# A nanobody against a polymerase nucleotidyl transferase domain

The target is a polymerase nucleotidyl transferase domain-containing protein from Pseudomonadota.

Target sequence: MKRLPIDQETLKNLCQKYRIRRLALFGSVLKGTENLDSDIDLIVEFYQDTQPTLFDLVMMEEAFSKLMKRPVDLRTPAELSRYFRKQVLEEAEVQYESA

Starting nanobody, numbered sequentially along the chain: QVQLVESGGGSVQAGGSLRLSCAASGNTSGILFIGWFRQAPGKEREGVAALEYDDLQTYYADSVKGRFTVSLDNAKNTVYLQMNSLKPEDTALYYCAAKAYRPSGGGDQRRPGLYWGQGTQVTVSA

The two are predicted to dock like this:
């Protein structure tokens, strides 16, 4: 099932390049307020031994945005409000997860 | 929306100094950070220096640590990159980028967006 405007092989290669373990769609799905030009909100989880810098996250966000031809907002689980984090993670729709 | 305009690029000899400016305009009250990135010919864009607006925490790439300083002039909504002891390998197109909340566009969504300037060229000759 495809929810992102990007082919699955390209998505897989990009996630492998950045050592992303899990990528999930949230935000618009939870609110039911998305339109065709809305930002794409993604939760990104990395392998435990991977510690991206602020710069790495900016460049990843730009790369995804270019490939999806839409603004992308990447957030780690830690960047979510602790009051909503568990619910957001449980309700997010997985788009990529490493085997 | 945040608009970013870089200036201050130019040509200098190795060992020289330049100061880049990134003037932010538009909806600047929601800026989370402003950072400098650079792209040399044939290379990927890389981070150089960044400043978080909340606590003024700064970040530097290892290759520029001790030579470059990022600072904020809050009154002018301008972030500066002071570049000292320049080397030929610092030659690149320098971009300013900001992470900032967008204005609420018809309701309650307040999400950070990433905004880029057009870039300013820095050339360091041996």
């Amino acid at each position: 099932m495809k929810r992102l405007p990007i082919d699955q092989e390209t998505l897989k290669n990009l996630c492998q390049k950045y050592r992303i373990r899990r990528l999930a769609l949230f935000g618009s799905v939870l609110k039911g307020t998305e339109n065709l030009d809305s930002d794409i909100d993604l939760i990104v989880e990395f392998y435990q031994d991977t510690q991206p810098t602020l710069f790495d996250l900016v460049m990843m966000e730009e790369a995804f945005s270019k490939l999806m031809k839409r603004p992308v907002d990447l957030r780690t689980p830690a960047e979510l409000s602790r009051y909503f984090r568990k619910q957001v993670l449980e309700e997010a729709e997985v788009q990529y997860e490493s085997a | 929306q945040v608009q970013l305009v870089e200036s201050g690029g130019g040509s200098v000899q190795a060992g020289g100094s330049l100061r880049l400016s990134c003037a932010a305009s538009g909806n600047t009250s929601g800026i989370l950070f402003i950072g400098w990135f650079r792209q040399a010919p044939g290379k990927e864009r890389e981070g150089v220096a960044a400043l978080e607006y909340d606590d003024l925490q700064t970040y530097y790439a290892d290759s520029v640590k001790g030579r470059f300083t990022v600072s904020l002039d809050n009154a002018k909504n301008t972030v500066y990159l002071q570049m000292n002891s320049l080397k030929p390998e610092d030659t690149a197109l320098y971009y300013c980028a900001a992470k900032a909340y967008r204005p609420s566009g018809g309701g309650d969504q307040r999400r950070p967006g990433l905004y880029w300037g057009q870039g300013t060229q820095v050339t360091v000759s041996a």

All structures and binding outcomes here are predictions from a modelled interface, not measurements.

## The CDR3 loop

Trial 1. With R102H, the binder is predicted to grip the target about as well as the starting design. Binder Arg102 forms a salt bridge with Asp39 in a target loop, whereas the shorter, mostly neutral histidine finds no lasting partner. That bridge therefore seems to contribute little. An edit is carried forward only if it improves on the best design so far, called the reference, so the starting design keeps that role.

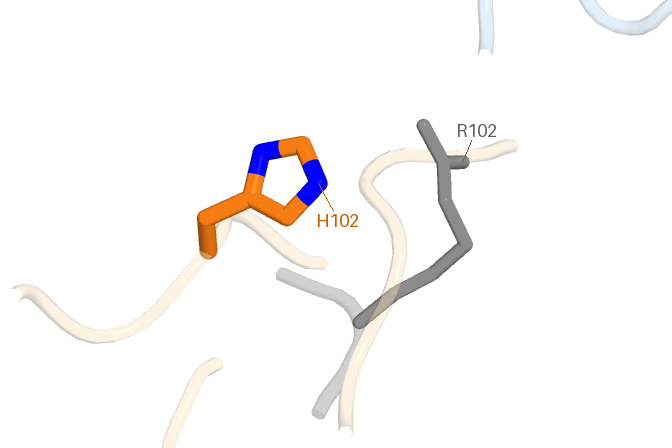
R102H with the old binder laid onto the new pose, old side chain gray and new orange; target residues, blue in close-ups, are too distant to appear here. Only one of the repeated predictions is pictured each time, with dashes for its possible hydrogen bonds; the text follows the consensus of the predictions, so the two can differ.

Trial 2. D108S, placed in the reference, seems inconsequential for predicted binding. Binder Asp108 only grazes target Lys31, and serine makes no stable contact. Opposite charges that meet so loosely probably offer little to lose.

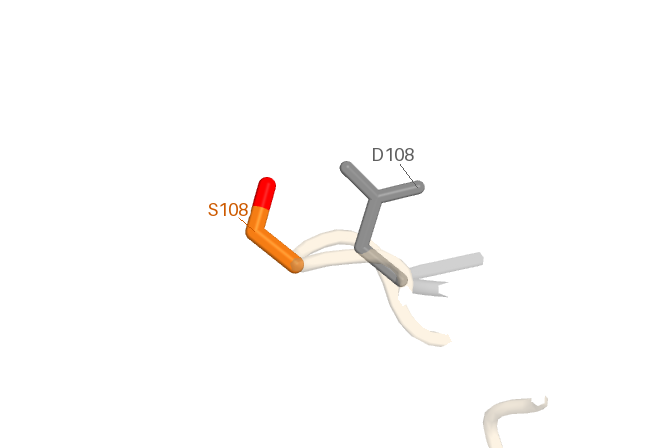
D108S with the old binder laid onto the new pose and no target residue close enough to draw.

Trial 3. Introduced into the reference, L114H produces a loss in predicted binding. Binder Leu114 rests against Val58 on a target helix, pairing nonpolar side chains. The histidine variant cannot be placed reliably on the target, so its contacts are unknown, but a polar ring is plausibly a poor partner for valine.

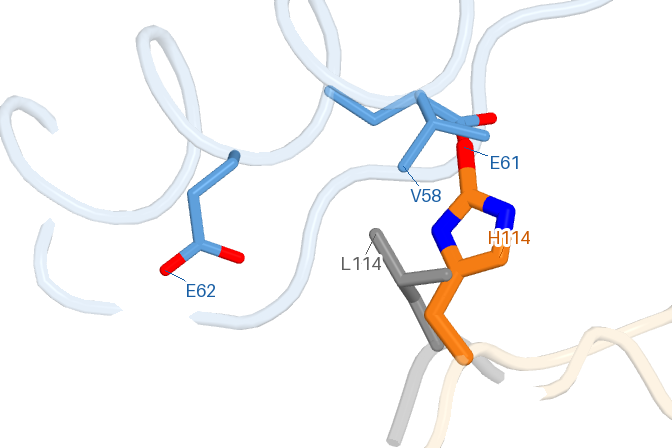
L114H with target Val58, Glu61 and Glu62.

Trial 4. L114D is predicted to underperform the reference. Again no trustworthy pose emerges. Aspartate removes the hydrophobic surface that meets target Val58 and would bring a negative charge near target Glu61 and Glu62, either of which could explain the loss.

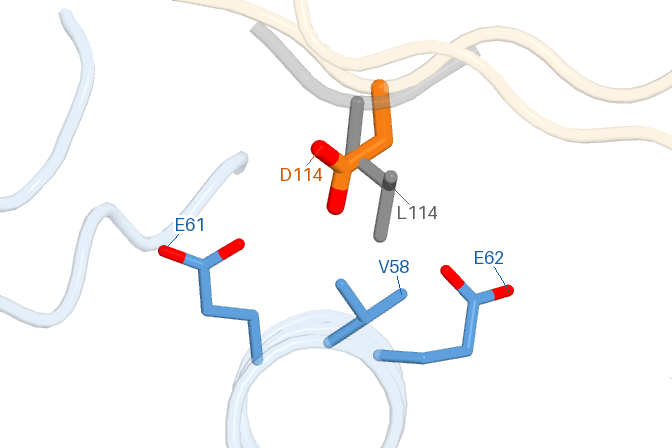
L114D with target Val58, Glu61 and Glu62.

Trial 5. If G107P is introduced, binding is expected to stay about the same. Neither glycine nor proline at binder position 107 holds a contact with the target. Proline restricts the backbone far more than glycine, so this part of the loop apparently tolerates stiffening without profiting from it.

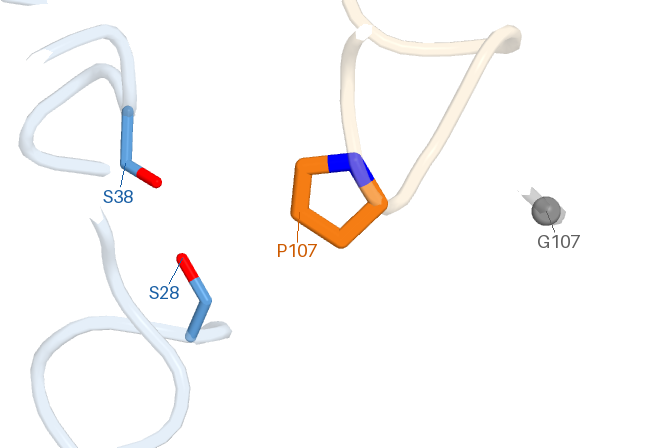
G107P with target Ser28 and Ser38, the old binder laid onto the new pose.

## CDR2 and the target helix

Trial 6. Y59W weakens predicted affinity. Binder Tyr59 lies against Leu54 and Phe55 on the target helix, and with tryptophan the binding pose becomes uncertain. Both residues are aromatic, but the larger indole may not fit where the tyrosine ring sits.

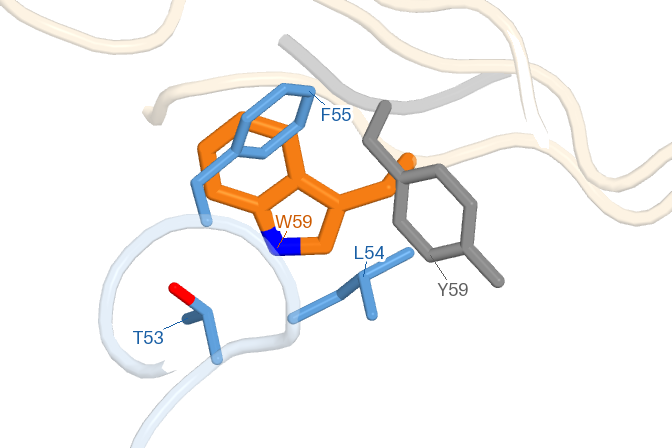
Y59W with target Thr53, Leu54 and Phe55.

Trial 7. With A50V, the modelled binder grips the target less well. Binder Ala50 touches target Phe55, and so does valine, so the contacts alone do not explain the loss. One possibility is that valine, which branches right beside the backbone, sits awkwardly here.

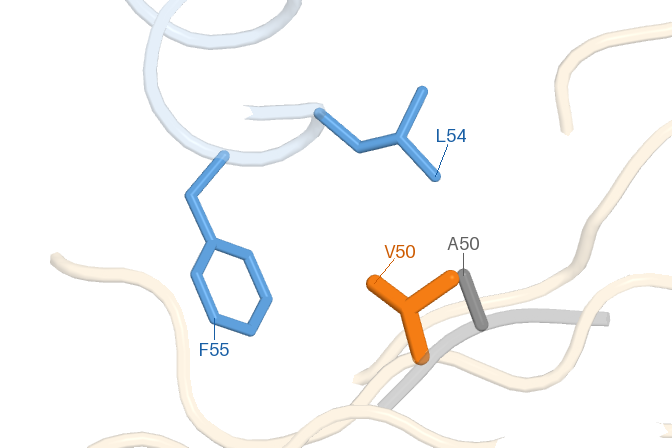
A50V with target Leu54 and Phe55.

Trial 8. A50L appears to make no real difference to predicted binding. Leucine keeps alanine's contact with target Phe55 and also reaches target Leu54. Since leucine is larger than valine, size alone cannot account for the previous result; branching farther from the backbone may be easier to accommodate. The added contact brings no net gain, and Ala50 stays.

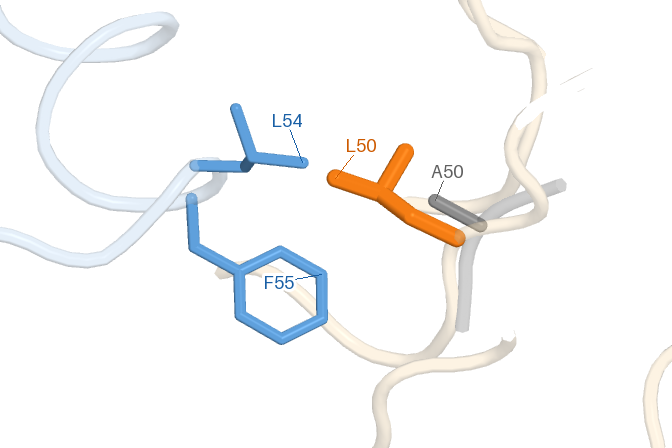
A50L with target Leu54 and Phe55.

## CDR3 along the target's strand and helix

Trial 9. Introduced into the reference, P112S produces a gain in predicted binding. Binder Pro112 only brushes Asp73 and Arg75 on a target strand. Serine hydrogen-bonds to that aspartate through both its backbone and its side chain, which makes chemical sense: it has an amide hydrogen and a hydroxyl, and proline has neither.

Nearby, the backbone of binder Arg110 gains a hydrogen bond to target Arg75, and binder Arg111 gains one to target Ser28. The benefit may thus come from this whole stretch of loop seating better. The P112S design becomes the reference.

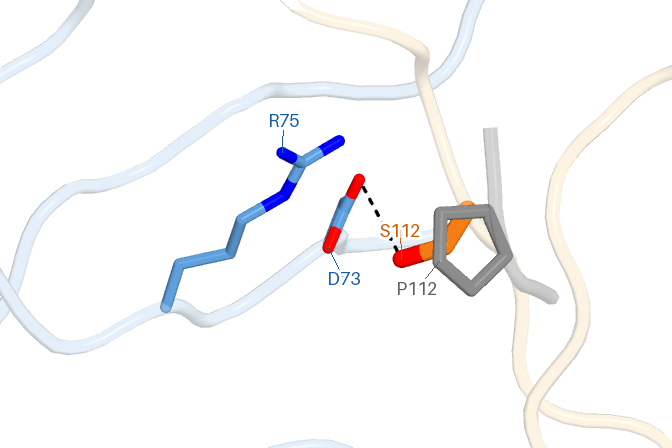
P112S with target Asp73 and Arg75.

Trial 10. L114F falls far short of the new reference in predicted binding. Binder Leu114 here lies against target Glu61 as well as Val58, while the phenylalanine variant yields no dependable pose. Hydrophobicity alone seems insufficient, and the site may need leucine's smaller, more adaptable shape.

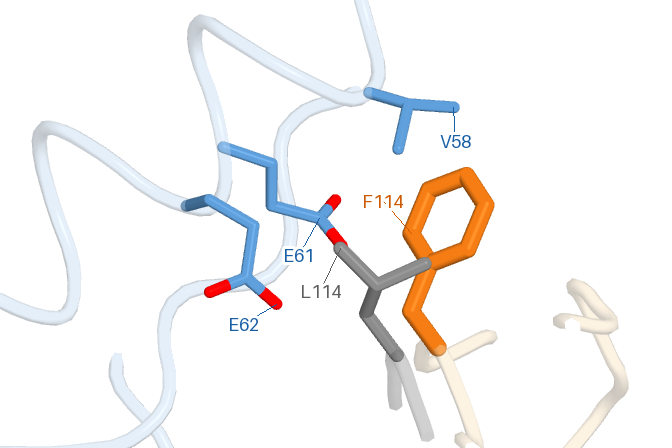
L114F with target Val58, Glu61 and Glu62.

Trial 11. If K99G is introduced, binding is expected to weaken greatly. Binder Lys99 forms salt bridges with target Glu61 on the helix and Asp73 on the strand. Glycine reaches neither, and the pose shifts. The hydrogen bonds from binder Arg111 to target Ser28 and from the binder's Ser112 backbone to target Asp73 also disappear, suggesting that the lysine anchors the surrounding loop.

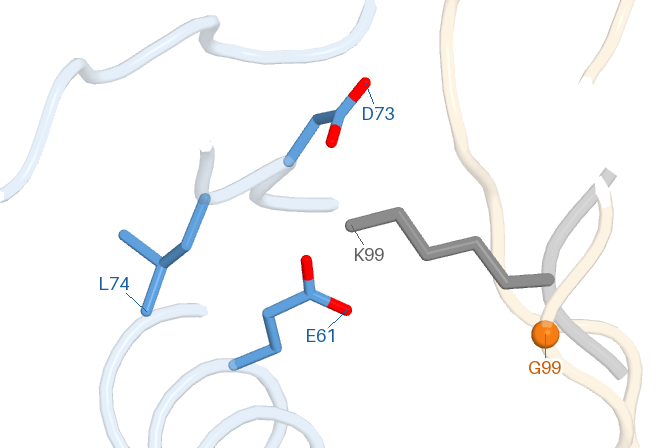
K99G with target Glu61, Asp73 and Leu74.

## The hydrophobic face of the helix

Trial 12. A50K sharply lowers predicted affinity. Lysine still touches target Phe55, as alanine does, but the binder moves. Its Phe33 leaves target Leu54, and its Arg110 and Arg111 lose their hydrogen bonds to target Arg75 and Ser28. New contacts, from binder Ser112 to target Asp39 and binder Trp116 to target Met59, do not compensate. Given that leucine is tolerated in the earlier reference, the likely problem is placing a charge against a nonpolar surface.

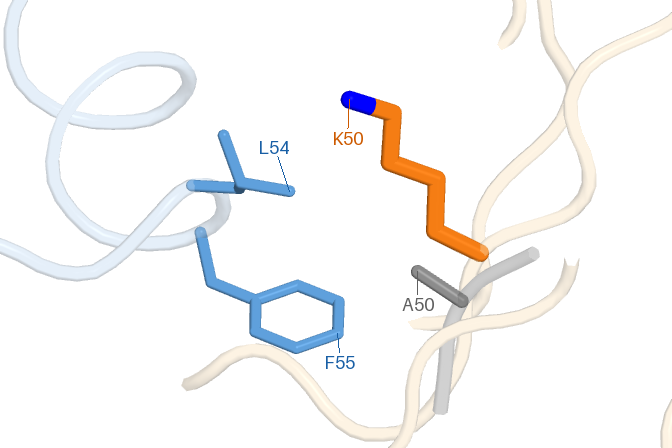
A50K with target Leu54 and Phe55.

Trial 13. With F33L, the binder is predicted to hold the target more weakly. Phe33, in the binder's CDR1, spans target Leu54 and Val58, whereas leucine reaches only Leu54. Target Asp73 also loses its salt bridge with binder Lys99 and a hydrogen bond with binder Ser112, and binder Trp116 comes away from target Val58. A salt bridge appears between binder Glu44 and target Lys17 without rescuing the design. The broad aromatic ring may help position the neighboring contacts.

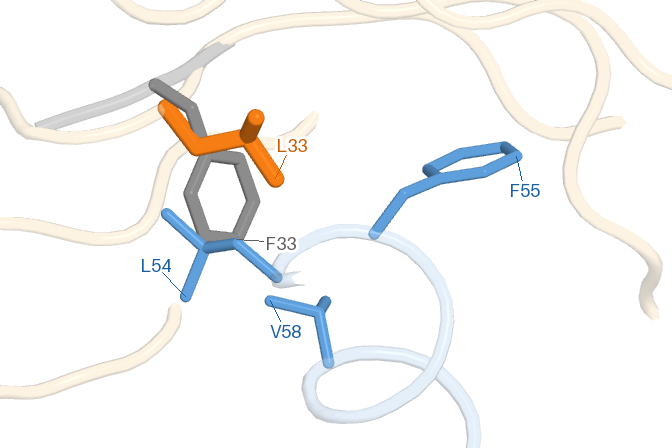
F33L with target Leu54, Phe55 and Val58, the old binder laid onto the new pose.

## CDR3 and the target's loops

Trial 14. R102W seems neutral for predicted binding. Tryptophan gives up the salt bridge to target Asp39 and finds no stable contact of its own. Binder Ser112 gains a hydrogen bond to that aspartate and settles against target Asp73, while binder Arg110 loses its bond to target Arg75 and binder Arg111 lets go of target Ser28 and Asp41. These changes may offset one another. As with histidine, the arginine at 102 looks replaceable, and the reference is unchanged.

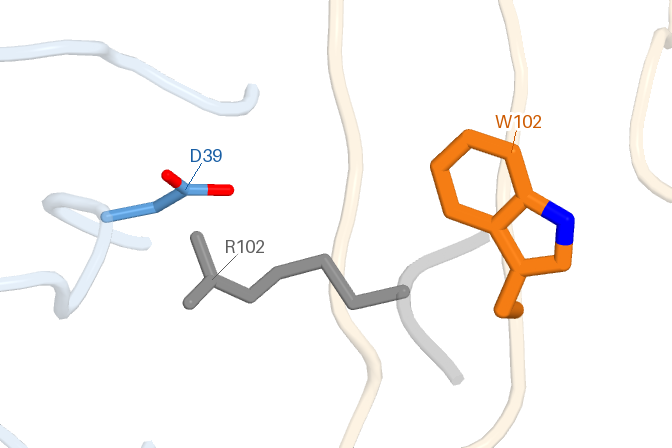
R102W with target Asp39.

Trial 15. Added to the reference, G113R improves predicted binding. Binder Gly113 makes only glancing contact with target Glu61. Arginine forms a salt bridge with target Asp39 and lies against target Pro71. Its long chain and charged tip can supply packing and charge pairing together, which probably explains the gain. The reference now carries P112S/G113R.

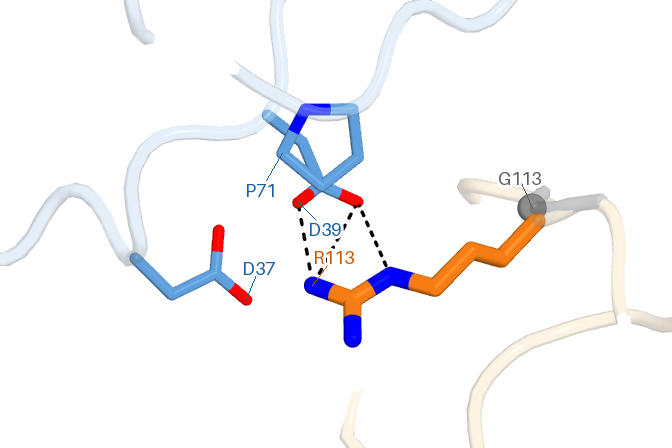
G113R with target Asp37, Asp39 and Pro71.

Trial 16. Q109D roughly matches the reference in computed binding. Binder Gln109 touches target Phe26 and Val88 and hydrogen-bonds to target Arg75. Aspartate instead makes a salt bridge with that arginine and touches target Phe84, while binder Arg102 adds packing against target Asp39. This looks like an even trade, showing that a new salt bridge need not be an upgrade. Gln109 is retained.

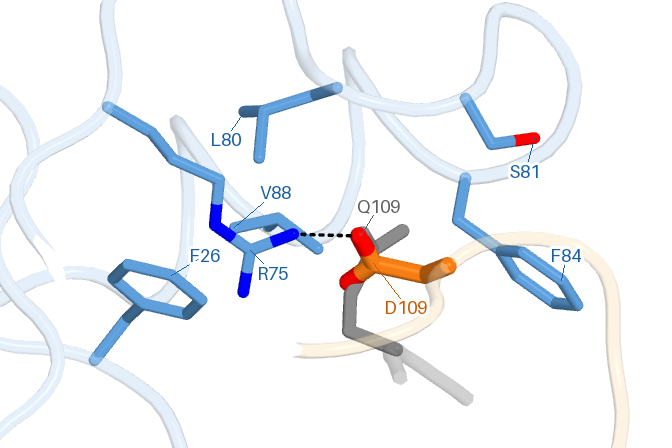
Q109D with target Phe26, Arg75, Leu80, Ser81, Phe84 and Val88.

## CDR3 and CDR1, on and off the helix

Trial 17. If L114H is introduced into this reference, binding is expected to weaken greatly. Unlike in trial 3, there is a pose to inspect. Histidine keeps leucine's contact with target Val58, and it both touches and hydrogen-bonds to target Glu61.

Meanwhile, binder Lys99 loses its salt bridges to target Glu61 and Asp73 and its hydrogen bond to the backbone of target Leu74. Binder Glu44 pairs with target Lys17, again without making up the loss. Histidine appears to gain its local contacts at the expense of a more valuable network, which is why an edit must be read together with its neighbors.

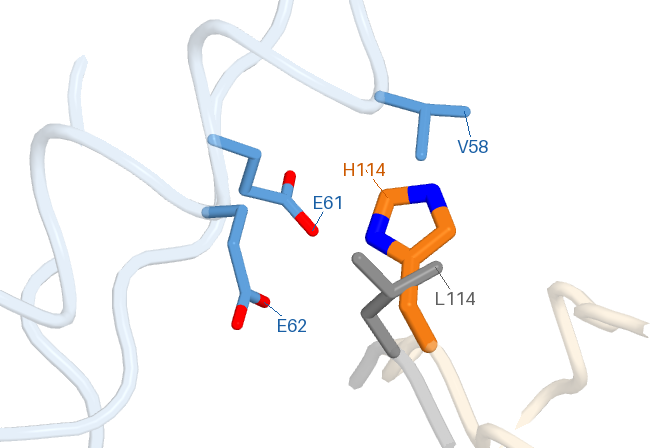
L114H with target Val58, Glu61 and Glu62.

Trial 18. S104G leaves predicted affinity essentially as it is. Neither serine nor glycine at this CDR3 position keeps in contact with the target, and any added flexibility seems to matter little. The binder keeps Ser104.

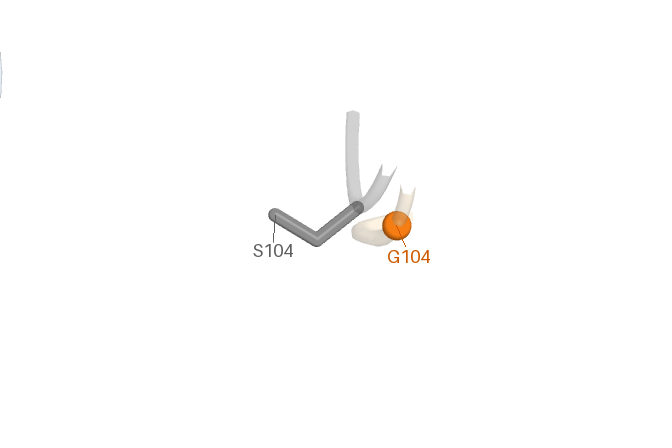
S104G, with no target residue close enough to draw.

Trial 19. With F33L, now alongside P112S/G113R, the binder's predicted grip is again weaker. Leucine keeps target Leu54 but misses Val58. Binder Lys99 loses its links to target Asp73 and the Leu74 backbone, and binder Ser112 loses a hydrogen bond to the same aspartate, although binder Glu44 gains its bridge to target Lys17. The similar result in both references supports the inference that packing on the helix steadies the polar contacts on the strand.

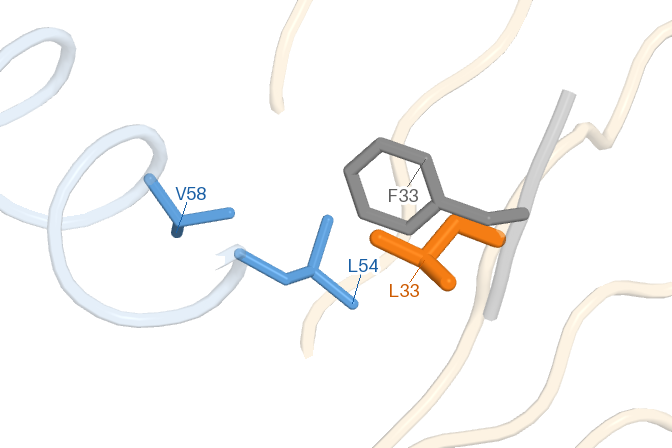
F33L with target Leu54 and Val58.

## The whole interface

The best design carries P112S/G113R. It is predicted to bind far better than the starting nanobody, with moderate confidence in the modelled interface.

Final sequence: QVQLVESGGGSVQAGGSLRLSCAASGNTSGILFIGWFRQAPGKEREGVAALEYDDLQTYYADSVKGRFTVSLDNAKNTVYLQMNSLKPEDTALYYCAAKAYRPSGGGDQRRSRLYWGQGTQVTVSA

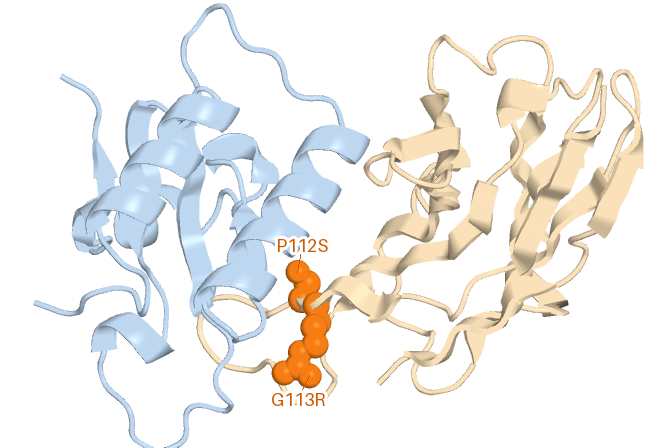
The final complex, target pale blue and binder pale orange, with the side chains changed by P112S/G113R as orange spheres.

The predictions favor a closely fitted nonpolar surface over target Leu54, Phe55, Val58 and Met59. On the binder, that means phenylalanine at 33, tyrosine at 59, leucine at 114, and alanine or leucine at 50. Framework residues Phe37, Arg45 and Trp116 also meet this helix, though no edit tests them.

Beside the helix, they favor positive charges and hydrogen-bond donors aimed at the target's acidic residues. Binder Lys99 bridges target Glu61 and Asp73, binder Ser112 offers its backbone and hydroxyl to target Asp73, and binder Arg113 reaches target Asp39 while lying against Pro71. Binder positions 102, 104, 107, 108 and 109 tolerate the edits tried but gain nothing from them.

The predictions argue against removing the binder's Lys99 side chain, shrinking Phe33 to leucine, enlarging Tyr59 to tryptophan, placing valine or lysine at 50, or putting a polar, acidic or aromatic residue at 114. They also discourage any new contact that comes at the cost of the network around binder Lys99.